The binder covers a largely hydrophobic face of strands and adjoining loops on a T9SS type A sorting domain-containing protein from an Ignavibacteria bacterium. It is a helical minibinder of 90 residues, with helix 1 lying across the strands and helices 2 and 3 meeting a loop beside them. All structures and outcomes here are a model's predictions, plausible but untested by experiment.

Target sequence: MSVDEHSIAASPLPTLRLLPNPATGSVRVETGGAEIATVNVVDILGKVLDVPRSGATLDTSMLPAGMYVVMARVNNAVMSAMLMICNP

Starting binder: NPFSEAEIAAVLMIYFERLESYKKQYRELARKGNKVDELGLAAMDVEYKLFELAKEKGLSDEETIEIYRELRKAKTPEELYAIIEKYKNQ

The predicted pose of the binder on its target:
């Protein structure tokens, strides 16, 4: 179950799909097939975090548990989703 | 092409109204042995209060973003609460 998918039917901006969410060590960013130009992860105060990416997968293993936003530029548009990190 | 500060602020403002439900989930993470991030908890609380203030006073998106930019500069929970109280009293 994704934190963002079921509650965001009326969002005014395009949203990403994040799998899994919550994430424990990695998360896959899905756009429905479009290529991702850039991806950033920011915390709730807007601090940009250095998160390694391989293709559509983000390595979140170094992020503290908490709430984040994943931002991606896809076809010159900004897409986003809220990400929860759980580190056992 | 990194994201600008304006783009980050605009995106984050979209999520302010959902922060009350996310605060509950965040507190559960802290109880499961994750380190408590008091600044992060205060930020979620204050950003939700900013969402409420904007609705109550009819603030434009631009006005709301400017208050959020001030919040971004805070280094302590006390600073966050002081900023939002200042705007609630205007």
């Amino acid at each position: 179950m994704s934190v963002d998918e079921h509650s965001i039917a009326a969002s005014p901006l395009p949203t990403l799909r994040l799998l899994p969410n919550p994430a424990t060590g990695s998360v896959r960013v899905e756009t429905g097939g479009a290529e991702i130009a850039t991806v950033n992860v920011v915390d709730i105060l807007g601090k940009v975090l250095d998160v390694p990416r391989s293709g559509a997968t983000l390595d979140t293993s170094m992020l503290p548990a908490g709430m984040y936003v994943v931002m991606a530029r896809v076809n010159n548009a900004v897409m986003s989703a809220m990400l929860m990190i759980c580190n056992p | 092409n990194p994201f600008s500060e304006a783009e980050i602020a605009a995106v984050l403002m979209i999520y302010f109204e959902r922060l009350e439900s996310y605060k509950k989930q965040y507190r559960e993470l802290a109880r499961k042995g994750n380190k408590v991030d008091e600044l992060g908890l205060a930020a979620m609380d204050v950003e939700y209060k900013l969402f409420e203030l904007a609705k109550e006073k009819g603030l434009s998106d631009e006005e709301t973003i400017e208050i959020y930019r001030e919040l971004r500069k805070a280094k302590t929970p006390e600073e966050l609460y002081a900023i939002i109280e200042k705007y609630k009293n205007q």

Each trial is compared with the baseline, the best design up to that point. Replacements are always in the binder.

Trial 1, F3L with E7Q, comes out far behind in the prediction. F3, in the loop before helix 1, rests against target N40, M71, A72, R73 and V78, while binder E7 forms a salt bridge with that same arginine. The variant has no reliable placement, which could reflect losing the ring, the charge or both.

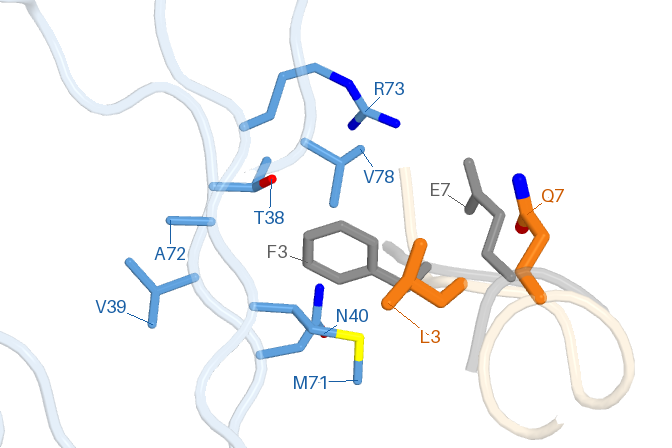
F3L and E7Q near target N40, M71 and R73, with old side chains gray, new ones orange and target residues blue. Each close-up shows one of several predicted models, with close polar atoms joined by dashes; the text follows the consensus of the predictions, so the two can differ.

Trial 2 pairs F3M with Q25N and is far inferior by the score. Methionine trades the flat ring for a flexible chain, and asparagine shortens a helix 1 residue that touches target M84. The model cannot dock this variant with confidence, so the new contacts are unknown.

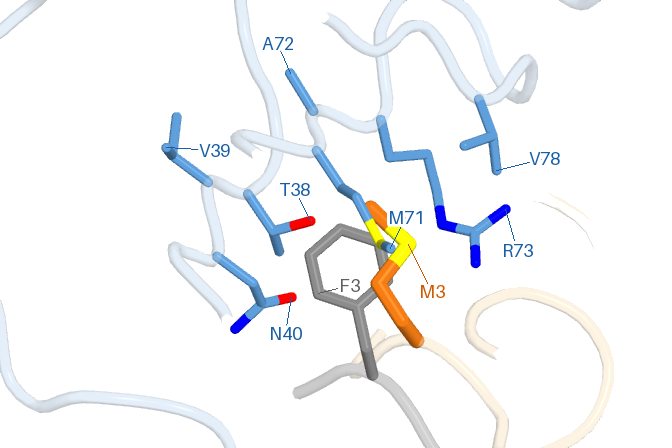
F3M beside target N40, M71, R73 and V78.

With I8V and M44F, trial 3 falls far behind in the prediction. Binder I8 covers target V42, G46 and M71, and binder M44, on helix 2, meets target I44 and M67. No dependable pose emerges. Both positions stay hydrophobic, so a gap at the first or crowding at the second is a plausible cause.

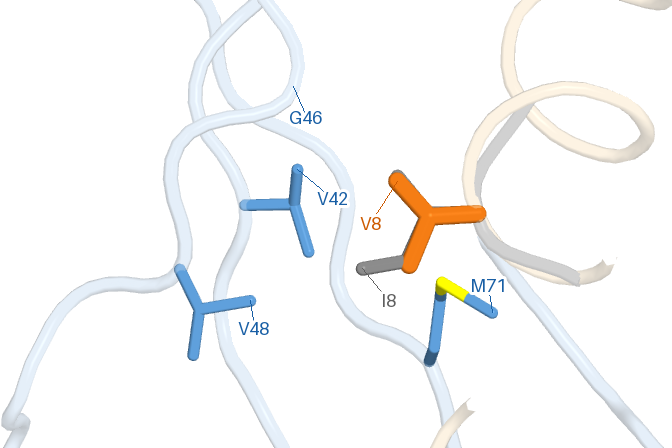
I8V among target V42, G46, V48 and M71.

Trial 4, V11L with Y15W, is much inferior by the score. Leucine keeps valine's contact with target M71. Y15, midway along helix 1, lies against target V69, S80, A81 and M82, hydrogen bonding to the S80 side chain and the backbone of S80 and A81. Tryptophan loses the backbone bonds and the V69 contact, suggesting that its larger ring fits this strand less well.

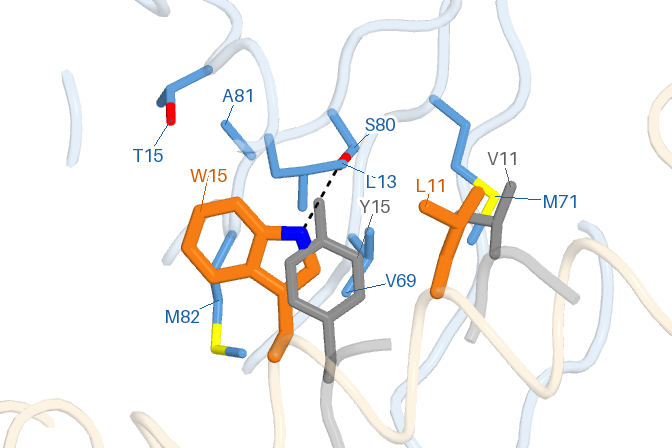
Y15W and V11L with target V69, M71, S80, A81 and M82.

R18H and Y26W put trial 5 far behind in the prediction. Further along helix 1, R18 touches the target's I8 and Y26 lies over target G66 and M67. Histidine has less reach and tryptophan needs more room, but without a trustworthy pose neither can be singled out.

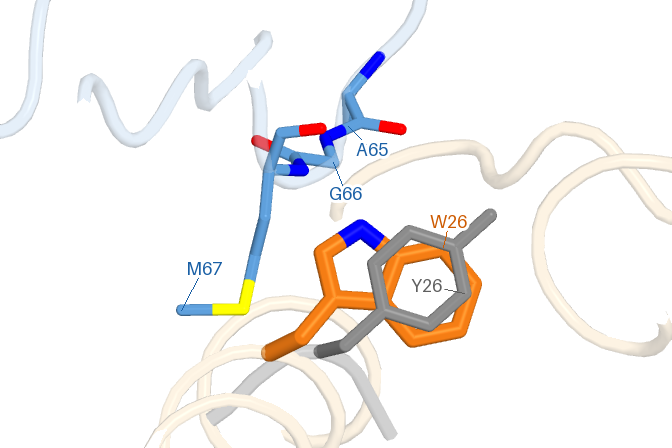
Y26W beside target A65, G66 and M67.

Trial 6 combines I8F and L12N and is far inferior by the score. Both original side chains meet target V42, and L12 also reaches target V69. The variant's placement is uncertain. A bulky ring may crowd this patch, and an amide would find few hydrogen bond partners among valines.

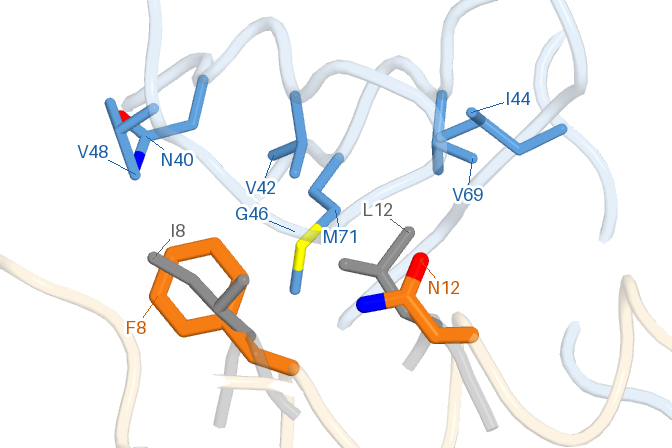
I8F and L12N near target V42, V69 and M71.

In trial 7, Q25E and Y68D come out far behind in the prediction. Y68 extends from helix 3 to hydrogen bond with the backbone of target L45 and G46. Aspartate is probably too short to do so, and glutamate adds a charge beside target M84. The model settles on no convincing arrangement.

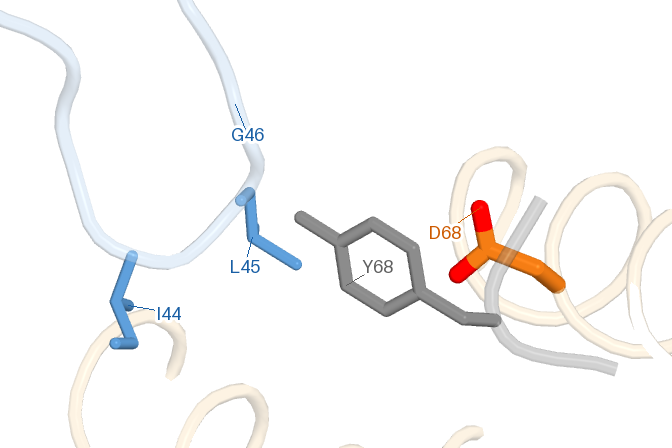
Y68D by target I44, L45 and G46, with the variant laid onto the earlier design's pose.

Trial 8, Y15E with Y26E, is also far inferior by the score and yields no reliable complex. Rings that cover target V69 and M82 at one site, and G66 and M67 at the other, become carboxylates. Burying charges against such nonpolar surfaces is likely to be costly.

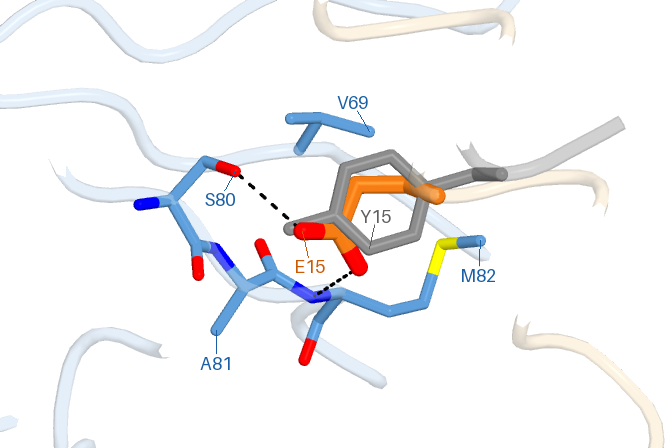
Y15E with target V69, S80, A81 and M82.

Trial 9 makes L39I and E47D on helix 2 and comes out behind in the prediction. E47 only grazes target I44 and L45, whereas aspartate contacts I44 and hydrogen bonds to the target's M67 backbone. However, the binder shifts: its residue 39 moves from target L45 to N87, and its L12, L19 and Y22 lose target V42, I44 and M67, respectively. That lost packing may outweigh the gains.

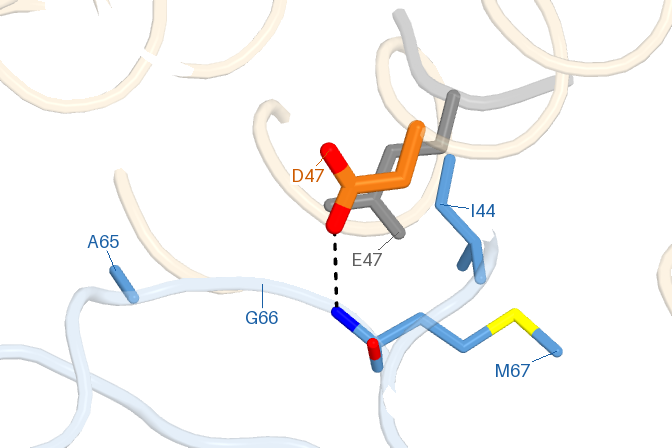
E47D near target I44 and M67, with the old binder laid onto the new pose.

Trial 10 makes A10L and E47L and is superior by the score. Binder L47 now sits against target I44, and binder F3 and Y68 gain packing with target T38 and L45, though some contacts go, including binder L39 with target L45. Position 10 has no consistent target contact before or after. Matching leucine to a hydrophobic loop is therefore the likelier explanation, but the trial does not separate the two replacements. Both enter the baseline.

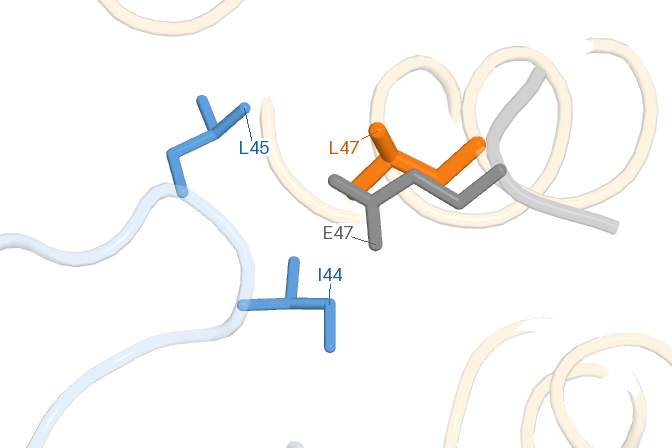
E47L beside target I44 and L45.

Y15N and N34A leave trial 11 far behind this new baseline in the prediction. Asparagine at 15 still hydrogen bonds to target S80 and touches M82, but gives up V69 and the A81 backbone bond. Binder N34, a loop residue contacting target C86 and N87 in the baseline, loses both as alanine. Either loss could matter.

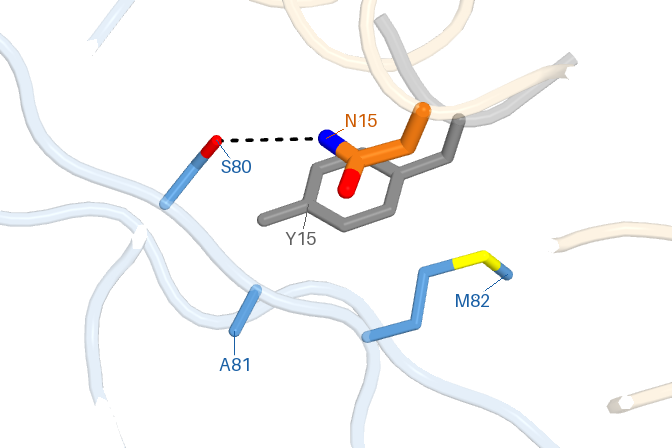
Y15N near target S80, A81 and M82, with the old binder laid onto the new pose.

Trial 12, Y22F with Q25E, is inferior by the score. Phenylalanine keeps tyrosine's packing from helix 1 onto target M67 and M82, and glutamate contacts target M84, which glutamine only brushes in this baseline. The contacts do not explain the decline.

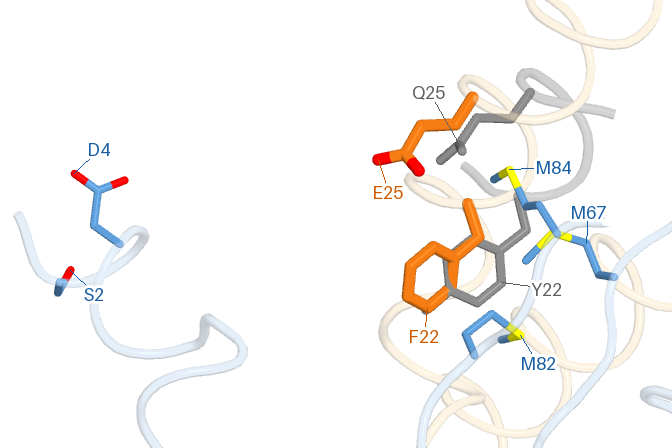
Y22F and Q25E with target M67, M82 and M84.

With L19I and Y22H, trial 13 comes out far behind in the prediction. On helix 1, residue 19 keeps target M67 but loses I44, while residue 22 keeps target M82 but loses M67. Different branching and a smaller, more polar ring seem to cover this hydrophobic stretch less fully.

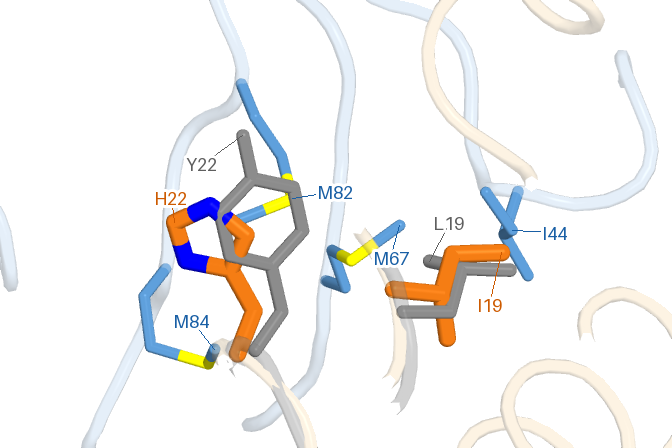
Y22H and L19I near target I44, M67 and M82, with the old binder laid onto the new pose.

Trial 14 introduces L12E and L47I and is far inferior by the score. Binder L12 sits among target V42, I44 and V69, and binder L47 also meets I44. A charge in that greasy cluster is the natural suspect, although the pose is unresolved and isoleucine may contribute.

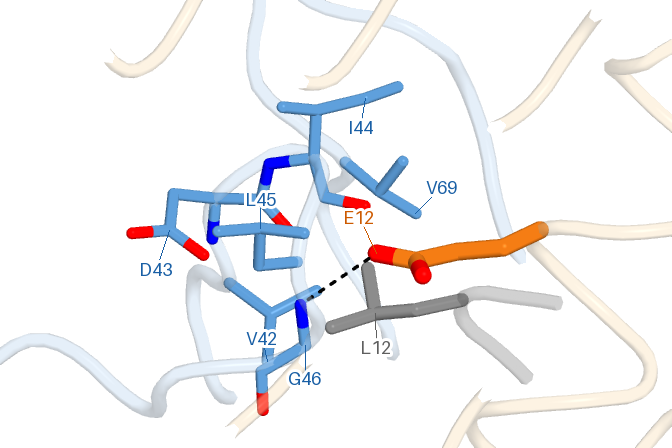
L12E among target V42, I44 and V69.

In trial 15, I8M and Y26Q fall far behind in the prediction. In the baseline, I8 contacts target V42 and M71, and Y26 covers target A65 and G66. The more flexible replacements may pack less snugly, but the model offers no firm pose to check this against.

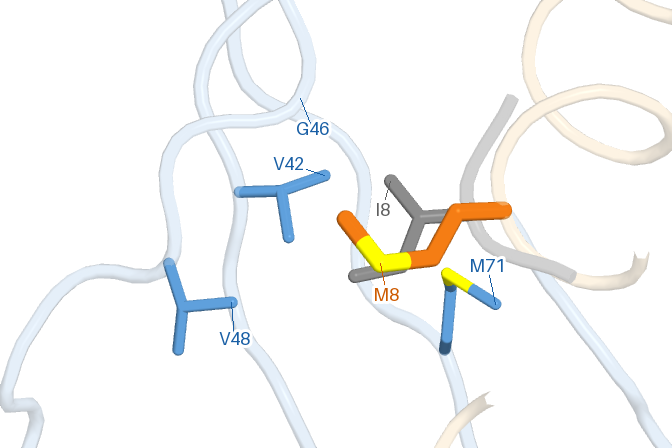
I8M near target V42, G46 and M71.

Trial 16, V11I with L12V, comes out ahead in the prediction. Isoleucine keeps target M71 and adds target L13, while valine retains target I44 and V69 but lets go of V42. Redistributing bulk between these helix 1 neighbours may improve the fit while keeping both nonpolar. Their separate effects are unknown, and both are kept.

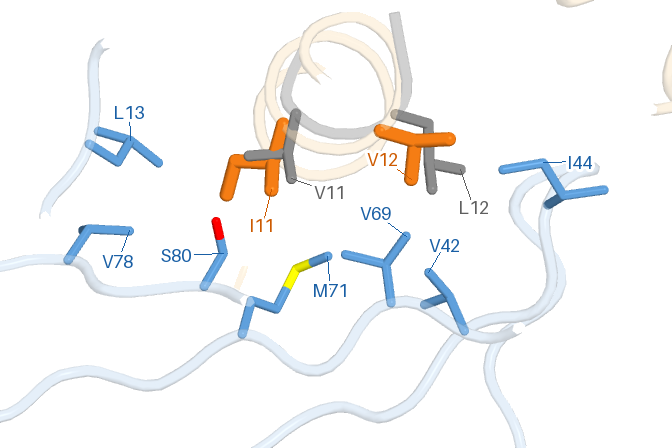
L12V and V11I with target L13, V42, I44, V69 and M71.

The best design overall carries A10L, V11I, L12V and E47L. It is far superior to the start by the score, and its interface is predicted with confidence.

Final binder: NPFSEAEIALIVMIYFERLESYKKQYRELARKGNKVDELGLAAMDVLYKLFELAKEKGLSDEETIEIYRELRKAKTPEELYAIIEKYKNQ

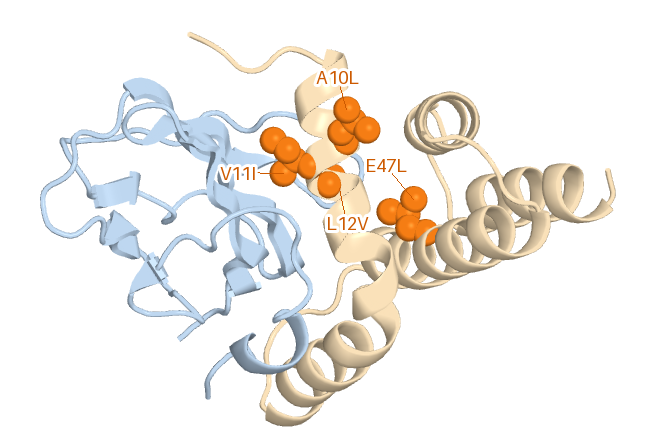
The whole final complex, with the target pale blue, the binder pale orange and side chains that differ from the start as orange spheres.

The predictions favor a closely fitted hydrophobic binder face with a few specific polar contacts, though paired replacements make each position's preference an inference. Aromatic residues span the interface: binder F3 by target M71 and R73, Y15 bonding to target S80 and A81, Y22 over target M67 and M82, and Y26 on target G66. Between them, the favored side chains are aliphatic, with binder I8, I11, V12, L19 and L47 covering target L13, V42, I44, V69 and M71. At the edges, the best design keeps the salt bridge from E7 to target R73 and the hydrogen bonds from N34 and Y68 to the target's backbone.

The predictions argue against polar or charged side chains at binder position 12, acids in place of the interface tyrosines, and resizing the aromatic rings. Similar chemistry alone is not enough, since every variant that changes binder I8 or L19 falls far behind even with another hydrophobic residue in its place.